# Designing an Fv against a bacterial nucleotidyltransferase domain

The target is a nucleotidyltransferase domain-containing protein from Bacteria, possibly one domain of a longer chain. Enzymes of this family transfer nucleotide groups onto acceptor molecules. The binder is an antibody Fv, made of a VH and a VL.

Target sequence: MNWKLFRPRRSAPRGRRSIPDRKPDSEKQMVSEDKINEAVRRIVEGFHPVRVILFGSHARGTADEMSDVDLLILHPLDGSMTRRQLTTAMDNALYGLSLPRDIVVMTPEEFESERDIPGTVARPAWLQGKVLYDCAA

Starting design, VH and VL: VH: EVQLQQSGGELAKPGASVKMSCKSSGYTFTDYDIHWAKQAAGAGLEWIGYILPLKDKIAYNAAFKGKATLAADKSSSTAYMAAAALTSEDSAVYYCARLSDDGLDYWGQGTTLTVSS VL: DVLMTQAPLTLPVSLGDQASISCRSSQALVTSFGISALEWYLQKPGQSPALLIYKVSNRFSGVPDRFSGSGSGTDFTLKISRVEAEDLGVYYCFQGQKKPLTFGGGTKLEIK

Predicted starting complex, target first:
Amino acid sequence: MNWKLFRPRRSAPRGRRSIPDRKPDSEKQMVSEDKINEAVRRIVEGFHPVRVILFGSHARGTADEMSDVDLLILHPLDGSMTRRQLTTAMDNALYGLSLPRDIVVMTPEEFESERDIPGTVARPAWLQGKVLYDCAA
Amino acid sequence: EVQLQQSGGELAKPGASVKMSCKSSGYTFTDYDIHWAKQAAGAGLEWIGYILPLKDKIAYNAAFKGKATLAADKSSSTAYMAAAALTSEDSAVYYCARLSDDGLDYWGQGTTLTVSS
Amino acid sequence: DVLMTQAPLTLPVSLGDQASISCRSSQALVTSFGISALEWYLQKPGQSPALLIYKVSNRFSGVPDRFSGSGSGTDFTLKISRVEAEDLGVYYCFQGQKKPLTFGGGTKLEIK
């Protein structure tokens, strides 16, 4: 029953360190940021969430090239779709983006009630997450 | 090495106020809640509240609202608890503890408050 | 408020015995993804409380494997498979989930 969606950090494959000076670090960061921005755009336009929060290693600034982008999406569950169905639909909307990612859906009410609880997804997202979209802003 | 060092014991008269401290070291102070608990002589533990410096958030047990005041000084990595309008019922050992994903994983040594009758 | 009820209040044992301590919450301790912020603490004589078990069944770093936690919902148990002298003291369960956060009343583990 471990549902922490942030995966453990993986060791870099041996061959990766042999790709030297083709791109500066700032270009890698901009390309990844552009993909994150596009992911947010698709989710916002397709689903109209309450909030999109980046969490995990990318939000903490400790990500490596093997790290998934962890997105917590605050969205109501009104009975028309289950949490799993909505999560899958959002993940499918990111098809073709070439962005390693984990999508987690919570209601705003679940988030508010769980952000004070150790070991939940809500807590690290609240403490260390970056709000990438908020419908009230 | 994570450590929470609490201030020394206090002797106070009824009606006075006291302010006790909890100095953290060995970790990033602002990233964790500091919780406070009371243990009167021969009694169990009672949760007072917490402060989370990163979010400037404080929450209190309603039983201590108006009695206890929590604060933090980020520059010195120190949390504080003040208690006002003291009575003999406030005599206890007061603990601070850090909240991590593992729970209240490190505790201070306790500050004994004695309110004279 | 969530009332945490421990049993027994006093648990006399001989060294080497198994010990079992019960903790019941007045409300279910369940989150949207199944986490229960249920913890066990040991307060040895003259010491501060120390974390033993978090999230029902996870041993904190350095806690011997003779300690195990289990349970769900409203019913939780701490077991010590072979009691040693260093295990003596007062055990508290704690819920860190619903404010106000609450401790159980304690179970004193002592030698017969």

Numbering runs sequentially along each chain shown, so it does not follow an antibody scheme. The site on the target combines helix residues (R83, E110, E114, R115, R123, W126, L127), strand residues (V104, V105, M106) and loop residues (R9 and D116 to T120). It therefore offers acidic and basic side chains, a greasy patch around W126 and L127, another around V104 and M106, and a loop centered on P118.

Nobody measured binding here: every structure and every outcome below was computed by a structure prediction model. Each design was compared with the parent, meaning the best design so far.

## 1. VH K55I

The binder with VH K55I was predicted to underperform the parent by a wide margin, so the parent stayed as it was. K55 sits in CDR-H2. In the parent its side chain hydrogen-bonded to the backbone of the target's W126 and lay against W126 and L127. The model could not place I55 reliably, so its new contacts are unknown. A likely reason is that isoleucine can offer grease to this patch but cannot replace lysine's hydrogen bond.

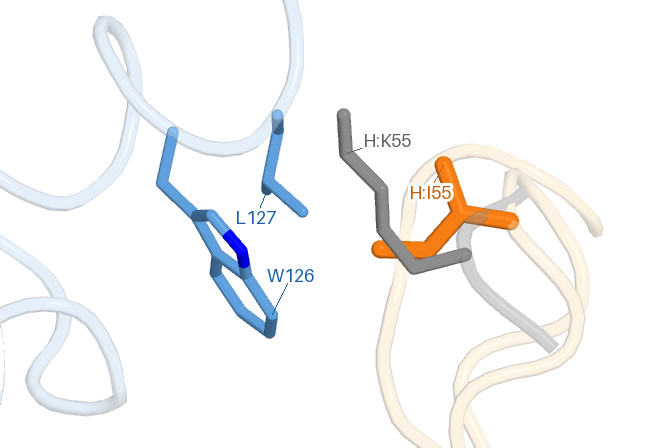
VH K55I beside the target's W126 and L127, with the old side chain in gray, the new one in orange and the target's residues in blue. Throughout, dashed lines are the polar contacts of just the one model drawn; the text counts only contacts that most of the models share.

## 2. VL T31S/S36T

Once VL T31S/S36T was made, the interaction with the target was predicted to be undermined, and the parent was kept. Both positions are in CDR-L1. T31 had touched the target's E114 and I117, while S31 kept only E114, perhaps because serine lacks threonine's methyl group. Residue 36 had no steady contact before or after. Elsewhere, VL S32 gained a hydrogen bond to E110 and VL I35 reached T120, but VH K57 lost its salt bridge with D116. The two mutations were not tested apart.

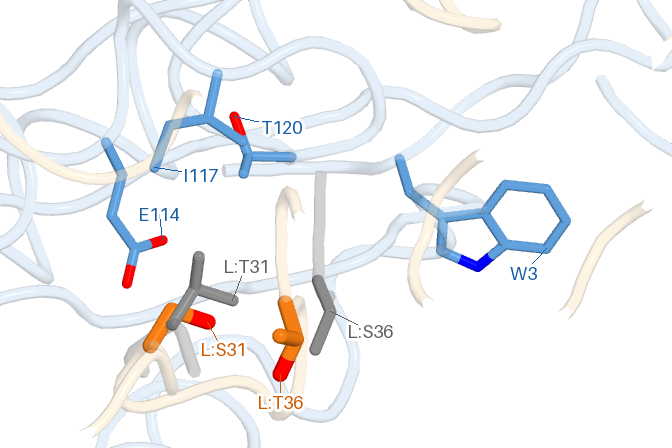
VL T31S/S36T, with the target's W3, E114, I117 and T120.

## 3. VL F33K

Put simply, VL F33K was predicted to make this binder stick to the target less tightly, and it was not carried forward. F33, in CDR-L1, had nestled against the target's R83, V104 and M106. K33 kept only a marginal contact with V104. The probable problem is charge: lysine brings a positive group to a largely nonpolar pocket whose edge already holds the positive R83.

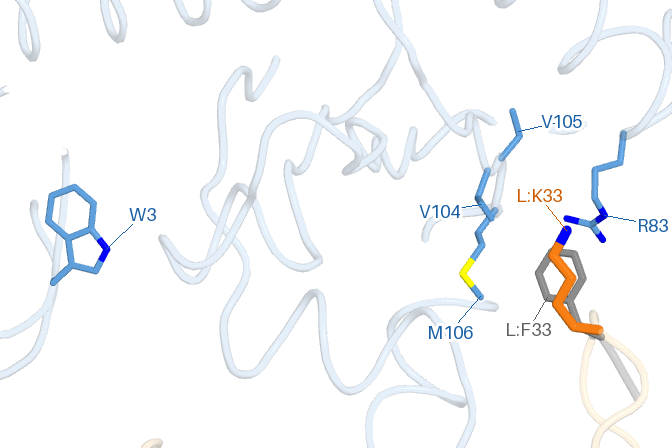
VL F33K, with the target's W3, R83, V104, V105 and M106.

## 4. VH L99F with VL F33L/I35Y

The binder with VH L99F and VL F33L/I35Y was predicted to fall far short of the parent, which remained in place. In the parent, VH L99 (CDR-H3) rested on the target's P118, VL F33 filled the space by R83, V104 and M106, and VL I35 (CDR-L1) only grazed P118 and G119. None of the three new side chains received a reliable position. All three changed size or shape, which may have disturbed the fit, but the design cannot show which mutation did the harm.

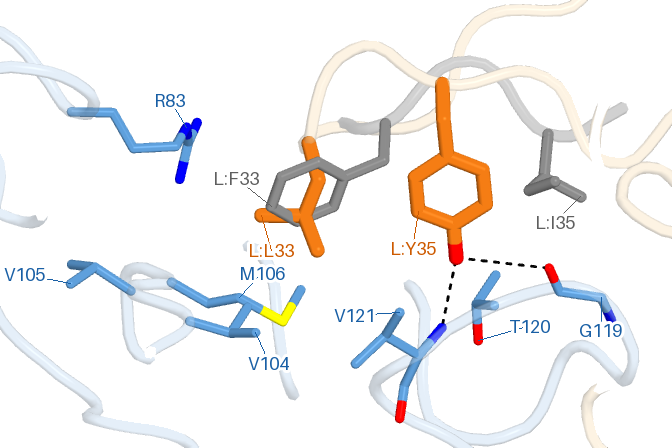
VL F33L/I35Y, with the target's R83, V104, V105, M106, G119, T120 and V121.

## 5. VL T31N/F33E

Once VL T31N/F33E was made, the interaction with the target was predicted to be weakened, so the parent did not change. N31 gained a hydrogen bond to the target's E114 but lost T31's contact with I117. E33 left the R83, V104 and M106 surface, touched T120 and V121 instead, and hydrogen-bonded to the backbone of V121. It also came close to E114, and repulsion between these two negative charges may have contributed. The salt bridge from VH K57 to D116 disappeared as well. The two mutations' effects cannot be separated.

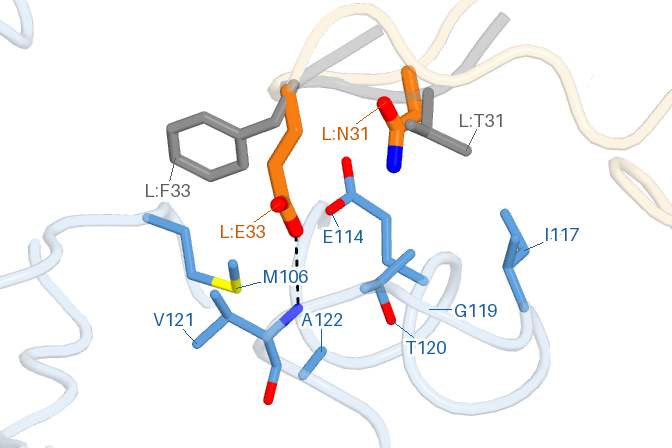
VL T31N/F33E, with the target's M106, E114, I117, G119, T120, V121 and A122.

## 6. VH K57R with VL G96A

Put simply, VH K57R with VL G96A was predicted to make this binder stick to the target more tightly, and the pair became the new parent. In CDR-H2, R57 did the same work as K57: a salt bridge with the target's D116 and packing on W126, despite the nearby positive charge of R115. In CDR-L3, G96 had merely brushed I117 and P118, whereas A96 settled against P118, plausibly through its added methyl group. VH D101 and VL I35 also gained contact with G119, and VL A37 with P118. Neither mutation was tested alone, so the credit stays shared.

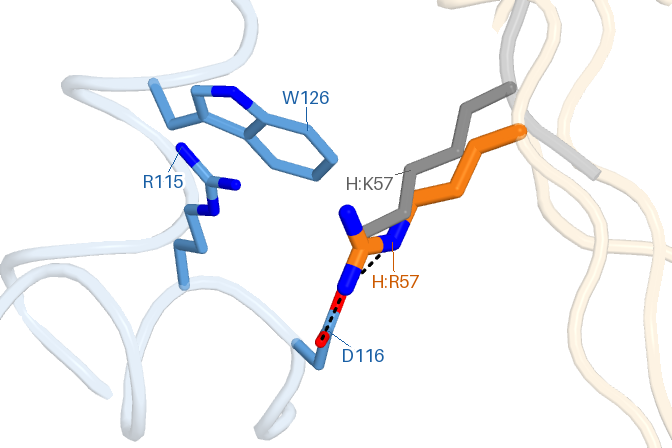
VH K57R, with the target's R115, D116 and W126.

## 7. VH K55D with VL A37L

The binder with VH K55D and VL A37L was predicted to do far worse than the parent, and neither mutation was kept. K55 still held the backbone of the target's W126 and covered W126 and L127, while VL A37, in CDR-L1, sat against P118. Neither D55 nor L37 could be placed with confidence. Aspartate is shorter than lysine and reverses its charge, a plausible handicap here, though the bulkier leucine may also have contributed.

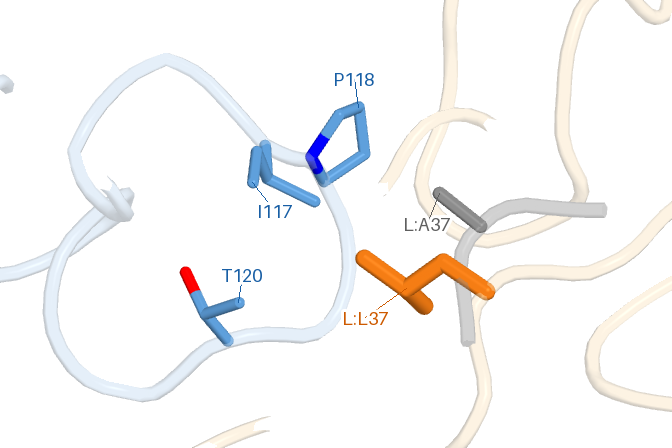
VL A37L, with the target's I117, P118 and T120.

## 8. VL F33Q

Once VL F33Q was made, the interaction with the target was predicted to be about as strong as in the parent, which was retained. Q33 kept contact with the target's M106 but gave up R83 and V104. Around it, VH D101 gained a hydrogen bond to the backbone of G119, and VL K55 moved against G119 as VL I35 left it. Glutamine is polar but uncharged, which may be why it was tolerated better than the lysine tried earlier.

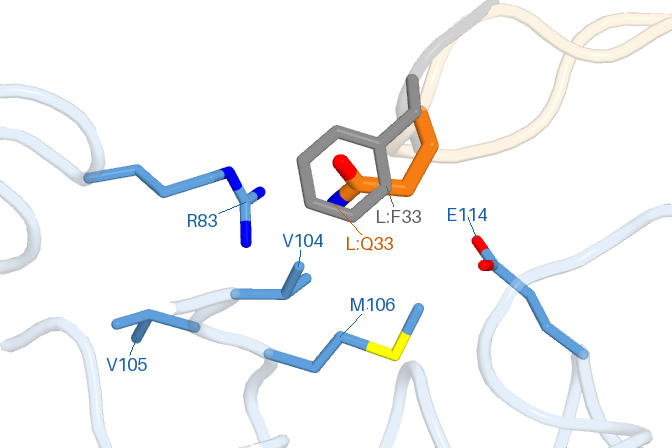
VL F33Q, with the target's R83, V104, V105, M106 and E114.

## 9. VH R57D with VL F33M/K99Y

Put simply, VH R57D with VL F33M/K99Y was predicted to make this binder stick to the target much less tightly, and the parent stood. Both R57 and VL K99 (CDR-L3) had formed salt bridges with the target's D116. Tyrosine has no positive charge to offer D116, and aspartate would add a second negative one, so lost charge pairing is a reasonable suspect. None of the new side chains had a trustworthy position, however, and the part played by F33M is unknown.

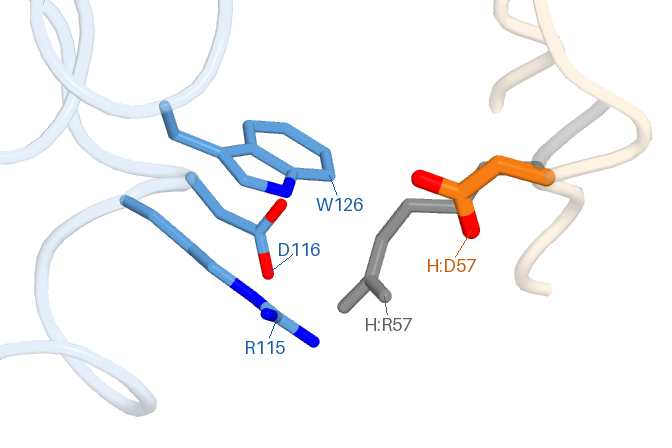
VH R57D laid onto the earlier design's pose, with the target's R115, D116 and W126.

## 10. VL E39S

The binder with VL E39S was predicted to outbind the parent, and S39 was carried forward. This was a single mutation, so the effect belongs to it. E39, in CDR-L1, had only skimmed the target's P118, and S39 made no steady contact at all. Elsewhere, VH D101 gained a hydrogen bond to the backbone of G119, while VH Y50 lost one to D116. These contacts do not clearly explain the gain; removing a negative charge that had no partner may have helped.

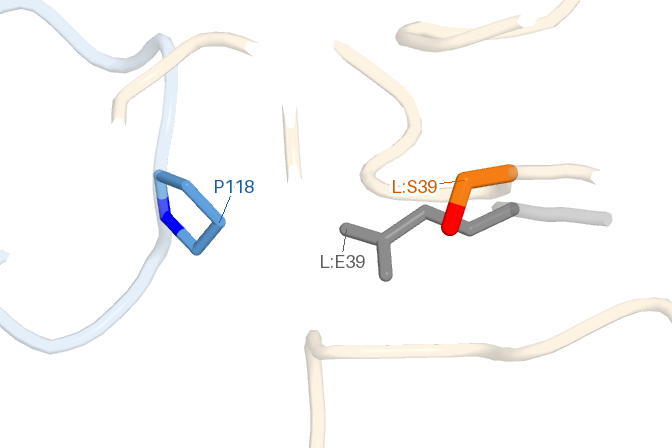
VL E39S, with the target's P118.

## 11. VL I35V/S39L/K55V

Once VL I35V/S39L/K55V was made, the interaction with the target was predicted to be strengthened, and all three mutations entered the parent. V35 kept I35's contact with the target's G119 and added T120. L39, like S39, touched nothing steadily. In CDR-L2, V55 stayed at the margin, near P118 and G119. The binder also shifted its pose, costing VH D101 its contacts with G119 and VL T31 its contact with I117. The contacts alone do not account for the gain, and it cannot be assigned to any one mutation.

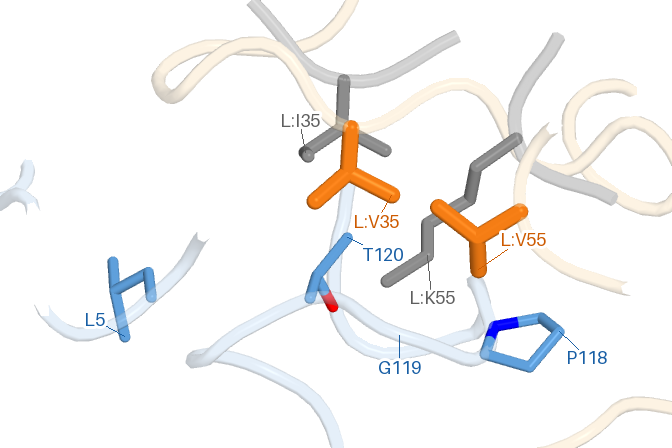
VL I35V/K55V, with the target's L5, P118, G119 and T120.

## 12. VL Y54F

Put simply, VL Y54F was predicted to make this binder stick to the target about as well as before, so the parent was kept. Y54, a framework residue, had lain against the target's R9. F54 made no steady contact, and the pose shifted. Losing only tyrosine's hydroxyl kept the ring, yet the contact still went, which suggests that touching R9 from this position counts for little.

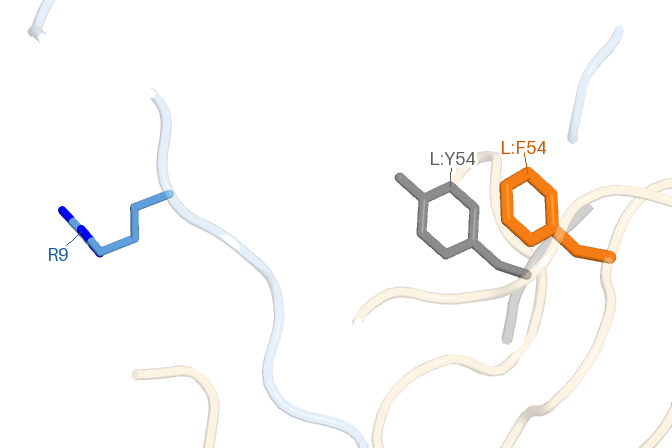
VL Y54F, with the target's R9.

## 13. VH G103Y with VL Y54E/Q97I

The binder with VH G103Y and VL Y54E/Q97I was predicted to lag far behind the parent, and nothing was carried forward. In CDR-H3, G103 had barely met the target's P118, while Y103 packed on it and hydrogen-bonded to its backbone. E54 lost Y54's contact with R9, and I97 (CDR-L3) still packed on I117. The pose moved, VH Y50 regained its hydrogen bond to D116, and VL A37 came away from P118. These changes do not explain so large a loss; the bulk of tyrosine in place of glycine is one possible cause.

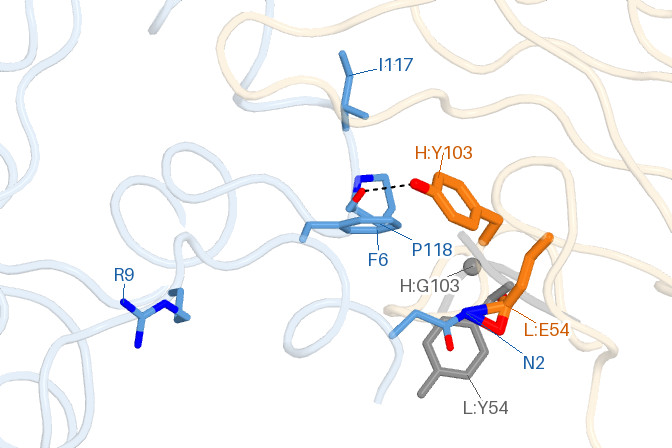
VH G103Y with VL Y54E, alongside the target's N2, F6, R9, I117 and P118.

## 14. VL S32Y/F33D

Once VL S32Y/F33D was made, the interaction with the target was predicted to be badly undermined, and the parent was left alone. S32 had hydrogen-bonded to the target's E110 and E114 through its side chain, and to E114 through its backbone. Y32 kept only the backbone bond, packing instead on R83, M106 and E110 and hydrogen-bonding to the backbone of V105. D33 dropped F33's contacts for a hydrogen bond to the backbone of V121, close to the like-charged E114, where repulsion probably hurt. T31 gained I117 and T120 in a shifted pose. The two mutations' shares remain unknown.

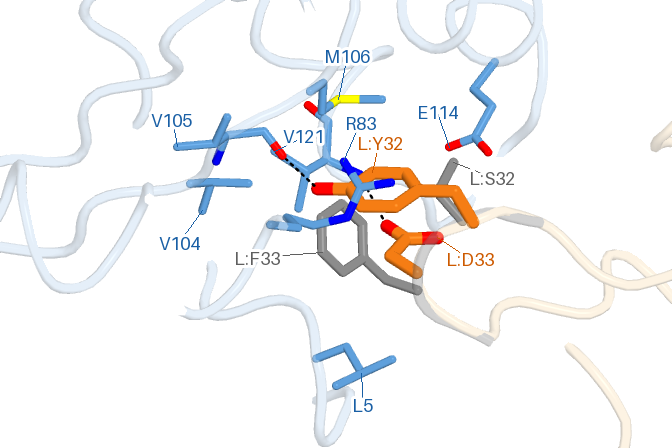
VL S32Y/F33D, with the target's L5, R83, V104, V105, M106, E114 and V121.

## The final design

The best design was the parent set in section 11. It carried VH K57R and VL I35V/E39L/K55V/G96A relative to the start, and was predicted to bind far better than the starting design.

Final design, VH and VL: VH: EVQLQQSGGELAKPGASVKMSCKSSGYTFTDYDIHWAKQAAGAGLEWIGYILPLKDRIAYNAAFKGKATLAADKSSSTAYMAAAALTSEDSAVYYCARLSDDGLDYWGQGTTLTVSS VL: DVLMTQAPLTLPVSLGDQASISCRSSQALVTSFGVSALLWYLQKPGQSPALLIYVVSNRFSGVPDRFSGSGSGTDFTLKISRVEAEDLGVYYCFQAQKKPLTFGGGTKLEIK

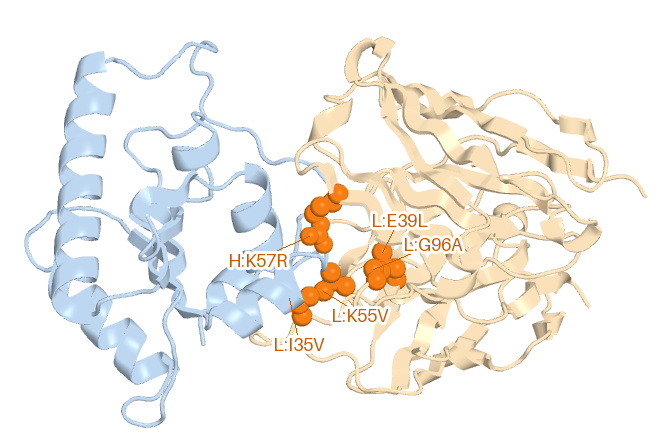
The whole final complex, with the target in pale blue, the binder in pale orange and the side chains that differ from the start as orange spheres.

## What this target wants from a binder

The predictions favored a positively charged CDR-H2. Lysine at VH 55 served W126 and L127; isoleucine alone was far worse, and aspartate failed in a pair. At VH 57, arginine or lysine could pair with D116, and VL K99 reached the same residue. Designs that removed these charges fared badly, though only in combination.

At VL 33, the predictions favored an uncharged side chain. Phenylalanine filled the R83, V104 and M106 surface, and glutamine did about as well. Lysine alone was worse, and glutamate and aspartate appeared only in losing combinations. Leucine and methionine remain unresolved for the same reason.

Next door, the small, polar S32 suited E110 and E114, and T31 is best left alone, though neither was tested by itself. Around P118 and G119, modest nonpolar residues such as VH L99 and VL V35, A37 and A96 fit the winning designs, while bulkier replacements at VH 99, VH 103 and VL 37 appeared only in losing ones. At VL 39, avoiding glutamate was favored even without a direct contact to explain it.